# Tuning a nanobody against a phage XkdN-like protein

The surface this nanobody covers combines helices, short strands and loops, with hydrophobic side chains lying among charged and polar ones. It belongs to the target, a phage XkdN-like protein from Negativicutes. All structures and binding effects here are computed, not measured.

Target sequence: MNLAEALLAADAGKVMKKATKDFEVKRLSGIIGEPFLLHLCQIPSRRVREIQDGAVKFDRNNKPVGADTYKLQIMLLVDGITNKDFDNREVLKHYGAGTRKDLFEKLFNAGEIADIAEQITELCGFGGEQGAAKVEEVKN

Starting nanobody: QVQLQESGGGLVQAGGSLRLSCVASGRTAGIFIMVWFRQAPGKERKFVAAINNGKTYYAESVKGRFTISRDNAKNTVHLQMNSLKPEDTAVYYCHSQAFFTYFDYWGKGTQVTVSS

Folding the sequences together gives this model.
């Protein structure tokens, strides 16, 4: 099979469609009395790399020594949560938040931030730590 | 949970070469930065080299002599060490952080000894 021929025959809209899912924050659903649903979306690959690069920790000699996990997680939320409700200026003002990032830090606890970030990373193609590797071992 | 295992250490004469490997296993999806550190006896752990999204970084003391590379198909990072000097003698540690966890992962280390 010629890959170029297969790509030309394919529906470009289906090939390039971004992955999405809804995610319920149950604690907040209980407080507000109705489902608190986040609309999560795949982040473009270039932007994922920018988030990764921005989260690299450097020591006092400007050498990279690891990553700031919290910064990774919160920036995934900022880009991966698509609900326009979080851009509403009155909502931001009500919670004393200057930005979407500030609002998310006020709304969600550490465990929720980690859970939401994990869902977003799965949408970005990092699904299941061993899923891709196990499929390759079995089929390839 | 990610497990890191170093290999390739040993005894080598000054001017020689060694190739260290760090194999990641377990929940390896989302690992993006891999760092080599080294620790000589009685000294603090020091940065050696790192790779993140294809971009490489080196300590000044090893620049031009060491090369870090990543084999994504094998979840392996290599450190090619050329022109070895006695001052490169240390335990070399592999370190990483996964995209979706809070945990830093460290290997148990591999001894490199460079004799004059």
């Amino acid at each position: 099979m010629n890959l170029a021929e297969a790509l030309l025959a394919a529906d470009a809209g289906k090939v390039m469609k971004k992955a999405t899912k809804d995610f319920e924050v149950k604690r907040l659903s209980g407080i507000i009395g109705e489902p608190f649903l986040l609309h999560l979306c795949q982040i473009p690959s270039r932007r994922v790399r920018e988030i990764q690069d921005g989260a690299v920790k450097f020591d006092r000699n400007n050498k990279p020594v690891g990553a700031d996990t919290y910064k990774l997680q919160i920036m995934l939320l900022v880009d991966g949560i698509t609900n326009k409700d979080f851009d509403n200026r009155e909502v931001l003002k009500h919670y004393g938040a200057g930005t979407r990032k500030d609002l998310f830090e006020k709304l969600f606890n550490a465990g929720e931030i980690a859970d939401i970030a994990e869902q977003i990373t799965e949408l970005c193609g990092f699904g299941g730590e061993q899923g891709a590797a196990k499929v390759e071992e079995v089929k390839n | 949970q990610v497990q890191l295992q170093e290999s390739g250490g040993g005894l080598v004469q000054a001017g020689g070469s060694l190739r260290l490997s760090c194999v990641a296993s377990g929940r390896t999806a989302g690992i993006f930065i891999m760092v080599w550190f080294r620790q000589a006896p009685g000294k603090e752990r020091k940065f050696v080299a790192a790779i993140n999204n294809g971009k490489t970084y080196y300590a000044e003391s090893v620049k031009g002599r060491f090369t870090i590379s990543r084999d994504n198909a094998k979840n392996t990072v290599h450190l090619q060490m050329n022109s070895l000097k006695p001052e490169d003698t240390a335990v070399y540690y592999c370190h990483s952080q996964a995209f979706f966890t809070y945990f830093d992962y460290w290997g148990k280390g591999t001894q490199v000894t460079v004799s004059s």

Numbering is sequential along each chain, not by an antibody scheme. Every mutation is in the binder, and each step is compared with the current lead, initially the starting nanobody.

## Step 1

Q: What comes of F to S at position 32 in CDR1, with A to K at position 50 in CDR2?

A: The pair is computed to be unfavorable. Binder F32 rests against target Q52, A67 and L72, while A50 grazes target P64. The variant cannot be placed reliably, but serine probably leaves a gap, and lysine may crowd the interface.

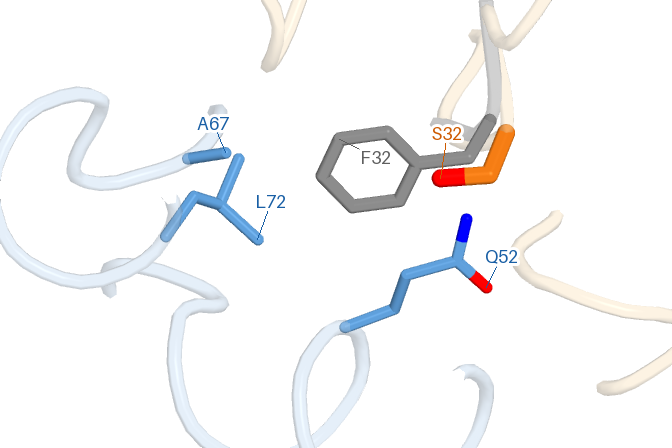
F to S at position 32, overlaid on the current lead near target Q52, A67 and L72, with the old side chain gray, the new orange and target residues blue. Each close-up shows one of several predicted models, with close polar atoms joined by dashes; the text goes by what most predictions agree on, which may be fewer bonds.

## Step 2

Q: What about F to Q at position 32, with Y to V at position 102 in CDR3?

A: This variant underperforms in silico. It gives up both the ring at position 32 and the one against target T69 and A114. Lost aromatic packing is a plausible cause, though the new contacts are uncertain.

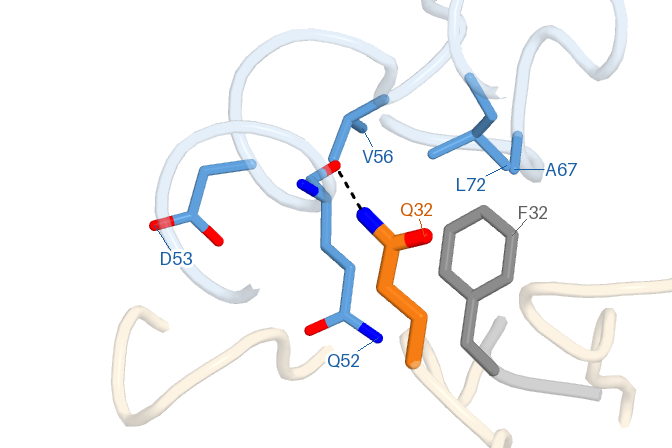
F to Q at position 32, near target Q52, A67 and L72.

## Step 3

Q: How do I to E at position 33 and Y to I at position 57 fare?

A: Together they are computed to be unfavorable. In CDR1, I33 meets target V56 and G66; in CDR2, Y57 meets target P64. No dependable complex emerges, perhaps because a charge suits this nonpolar patch poorly.

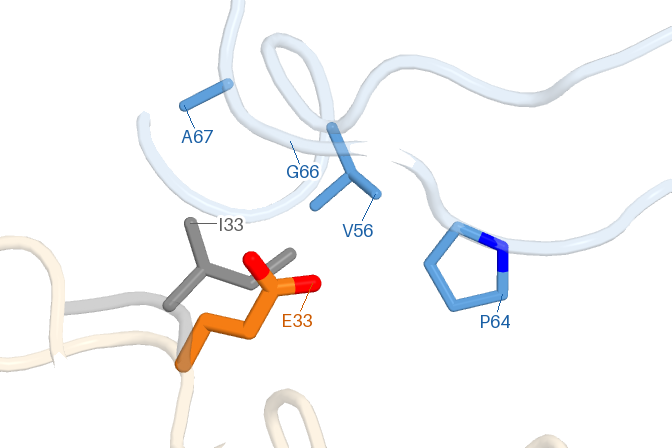
I to E at position 33, near target V56, P64 and G66.

## Step 4

Q: What follows from G to Q at position 26, T to H at position 28, N to R at position 52 and N to Q at position 53?

A: The set underperforms in silico. The two CDR1 positions have no lasting contacts, but in CDR2, N52 hydrogen-bonds to target D53 and N53 to target Q52. Longer side chains may disrupt these bonds, although their placement is unresolved.

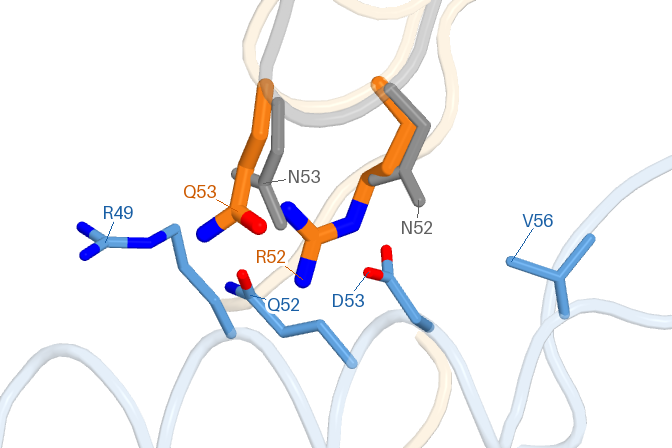
N to R at position 52 and N to Q at position 53, overlaid on the current lead near target R49, Q52 and D53.

## Step 5

Q: What do N to H at position 53 and Y to D at position 57 do?

A: They outperform the start by a wide margin in silico and are carried forward. Binder H53 still lies against target R49 and hydrogen-bonds to target Q52. Binder D57 keeps the contact with target P64 and adds a salt bridge to target K63, a possible source of the gain. The nanobody also shifts, bringing its own K63 near that same lysine and breaking the bond from its Q97 to the target A67 backbone.

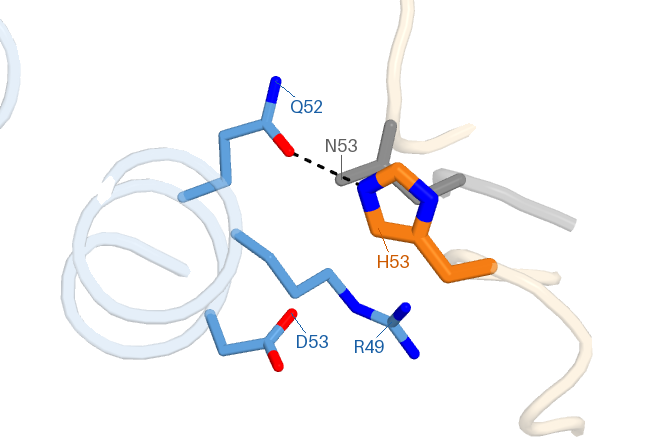
N to H at position 53, near target R49, Q52 and D53.

## Step 6

Q: How does I to A at position 33 fare with Y to L at position 102?

A: The result is computed to be strongly unfavorable. In the current lead, I33 covers target V56, P64 and G66, and Y102 meets target Q73 and A114. Alanine may be too small for its patch, but there is no reliable structure to confirm this.

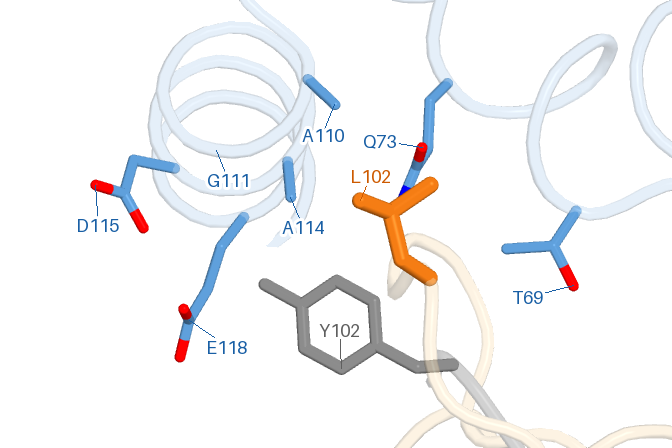
Y to L at position 102, near target T69, Q73 and A114.

## Step 7

Q: And I to V at position 33 with Y to M at position 102?

A: This pair underperforms heavily in silico. Binder V33 reaches only target G66, and M102 trades target Q73 and A114 for T69. The thinner packing seems to outweigh a new contact between binder F100 and target G127.

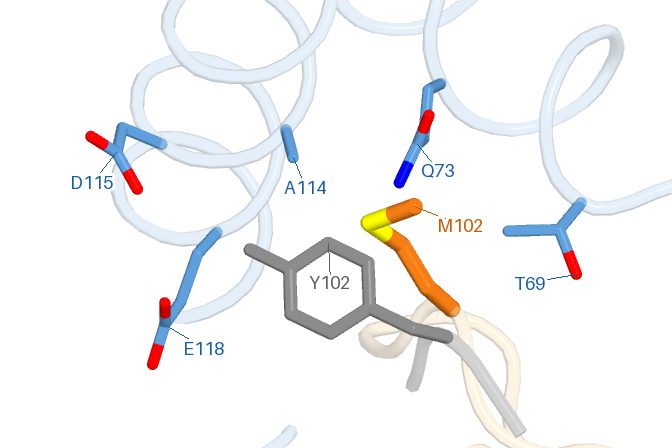
Y to M at position 102, near target T69, Q73 and A114.

## Step 8

Q: What happens with G to M at position 30 and H to E at position 53?

A: The effect is computed to be very unfavorable. G30 in CDR1 only brushes target Q52 and F126, and methionine may not fit there. Glutamate could in principle pair with target R49, but it removes the ring lying against that residue. Neither new side chain can be located with confidence.

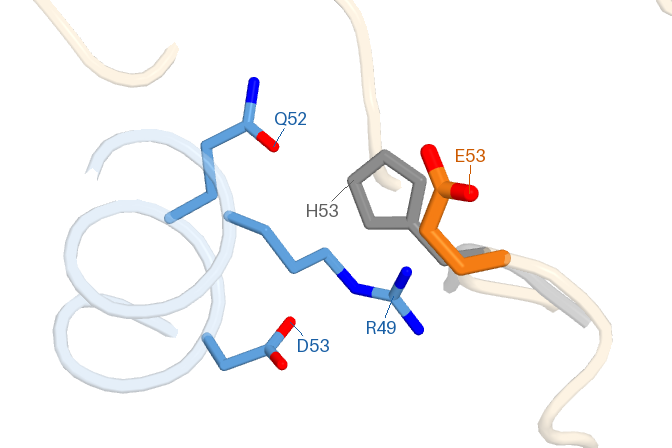
H to E at position 53, overlaid on the current lead near target R49, Q52 and D53.

## Step 9

Q: What about G to Q at position 26, A to V at position 50, Y to D at position 58 and D to L at position 104?

A: In silico, the combination greatly underperforms. Binder A50 touches target P64, and the binder Y58 backbone bonds to target K63; the other two positions lack stable contacts. With no trustworthy model of the variant complex, the cause stays open.

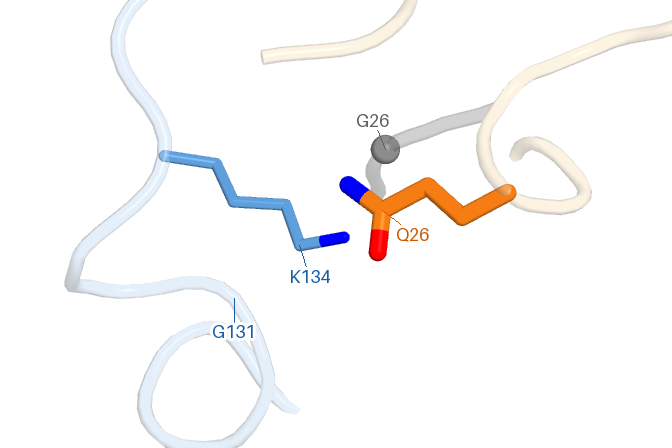
G to Q at position 26, overlaid on the current lead near target G131 and K134.

## Step 10

Q: How do F to L at position 32 and I to N at position 33 fare?

A: They are computed to be highly unfavorable. These CDR1 neighbors cover the target's strands and reach its L72. Losing a ring while adding a polar amide probably spoils that fit, though the new arrangement is uncertain.

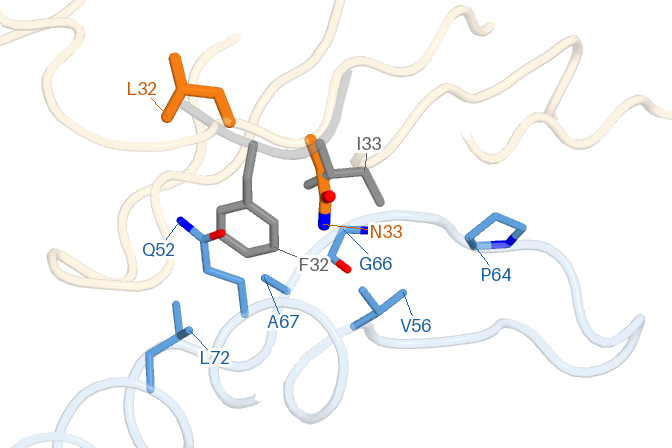
F to L at position 32 and I to N at position 33, overlaid on the current lead near target V56, G66, A67 and L72.

## Step 11

Q: What comes of N to K at position 52 and F to Y at position 103?

A: The variant underperforms in silico. Binder K52 replaces the hydrogen bond to target D53 with a salt bridge and touches target V56, while position 103 stays uninvolved. However, binder I33 loses target V56, and binder A50 loses target P64. The salt bridge may not repay the disturbed packing.

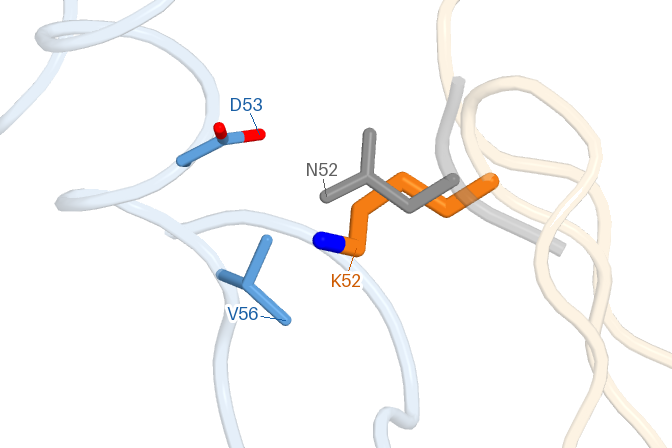
N to K at position 52, near target D53 and V56.

## Step 12

Q: What do D to E at position 57 and F to S at position 103 do?

A: They are computed to be roughly neutral, so the current lead stays. Binder E57 touches target P64 without bridging to target K63, and position 103 still has no steady partner. As the nanobody shifts, its R27 loses a salt bridge to target E118, while its Y102 gains target T69, perhaps compensating.

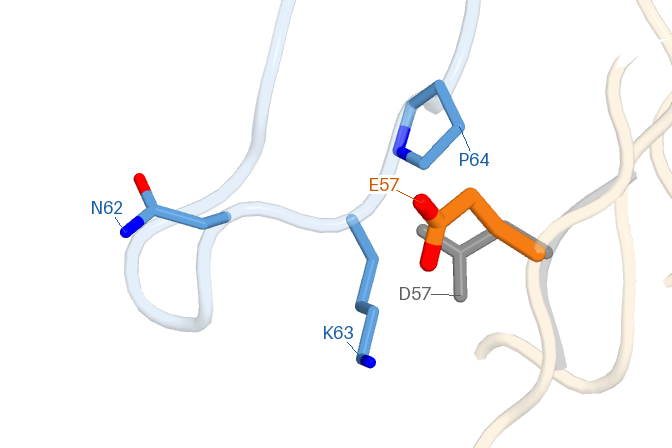
D to E at position 57, near target N62, K63 and P64.

## Step 13

Q: What follows from N to V at position 52 and Q to F at position 97?

A: The pair is computed to be favorable, and this variant becomes the current lead. Binder V52 exchanges the bond to target D53 for contact with target P64. In CDR3, F97 gives up a hydrogen bond to target T69 and lies against target A67 and L72.

The nanobody shifts, settling its Y102 against target T69, L72 and L76. Binder R27, I33 and F100 lose target E118, V56 and T121, respectively. Added hydrophobic packing appears to outweigh these losses.

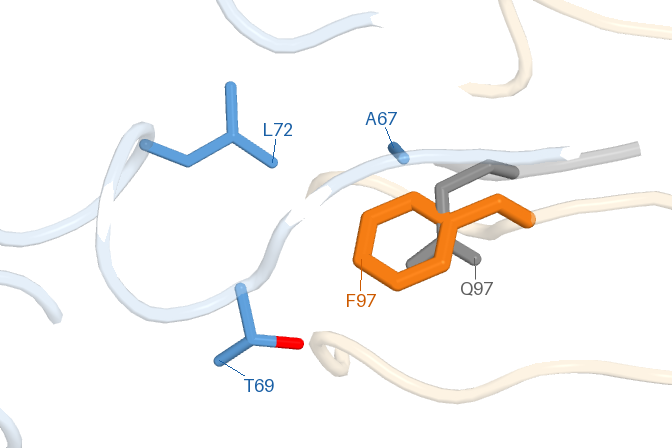
Q to F at position 97, near target A67, T69 and L72.

## Step 14

Q: How does I to L at position 33 fare with Y to L at position 102?

A: It about matches the current lead in silico and is not kept. Binder L33 retains target G66 but loses P64. Binder L102 touches target L72, L76 and A117 and bonds through its backbone to target T69, so leucine seems an adequate substitute for tyrosine here. Elsewhere, contacts are both gained and lost.

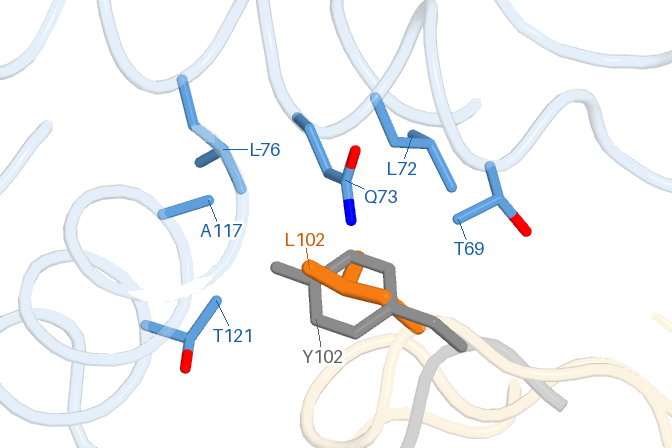
Y to L at position 102, near target T69, L72, L76 and A117.

## Step 15

Q: What happens with H to Y at position 53 and F to I at position 99?

A: These mutations are computed to be unfavorable. Binder Y53 keeps the hydrogen bond to target Q52 but lacks the one histidine now makes to target D53. In CDR3, I99 no longer reaches target V48 or T121, and Y102 slips off target L72 and L76. Either mutation could be responsible.

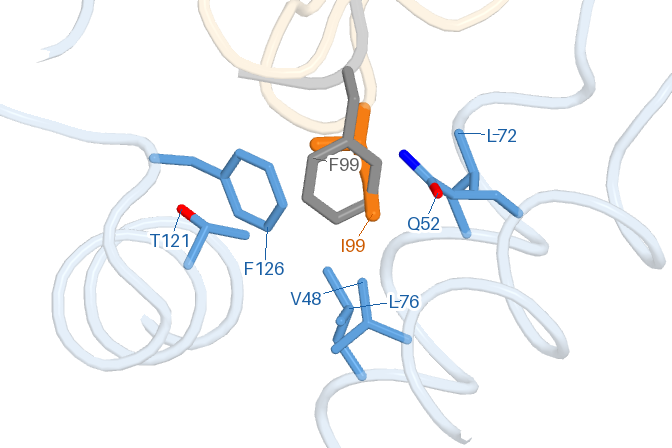
F to I at position 99, near target V48, L72, L76, T121 and F126.

## Step 16

Q: What about T to G at position 28, F to G at position 100, Y to L at position 102 and F to G at position 103?

A: This set outperforms the current lead in silico and is kept. Binder G100 trades ring contacts with target F126 and G127 for a backbone hydrogen bond to target T121. Binder L102 nestles against target L72, L76, A117 and T121. Binder G28 skims target G127, and position 103 remains free.

Binder H53 gains a bond to target R49, while binder H95 loses one to the target V65 backbone. Glycine may let CDR3 settle against the helices, but no single mutation can take the credit.

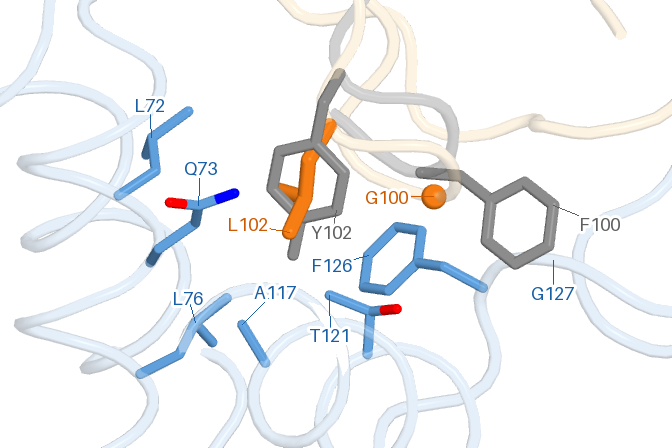
Y to L at position 102 and F to G at position 100, near target L72, L76, T121 and F126.

## What this target wants

The design from step 16 is the best overall and far outperforms the start in silico, with a confidently predicted interface.

Final nanobody: QVQLQESGGGLVQAGGSLRLSCVASGRGAGIFIMVWFRQAPGKERKFVAAIVHGKTDYAESVKGRFTISRDNAKNTVHLQMNSLKPEDTAVYYCHSFAFGTLGDYWGKGTQVTVSS

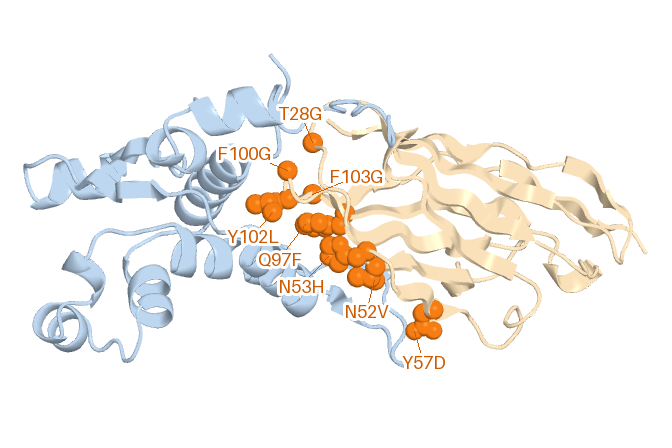
The final complex, with the target pale blue, the binder pale orange and side chains that differ from the start as orange spheres.

The predictions favor hydrophobic coverage around target L72, supplied by aromatic binder residues F32, F97 and F99 and by leucine or tyrosine at position 102. Beside them, binder G100 offers its backbone to target T121. The target stretch from P64 to G66 suits nonpolar partners: binder I33, V35, F37, F47 and V52.

At the polar patches, the favored design places binder H53 among target R49, Q52 and D53, and binder D57 beside target K63, although that salt bridge appears dispensable.

The predictions argue against small or polar residues at binder positions 32 and 33, long positive side chains at 52, and replacing H53 or F99. Because the mutations all come in groups, each of these preferences remains an inference.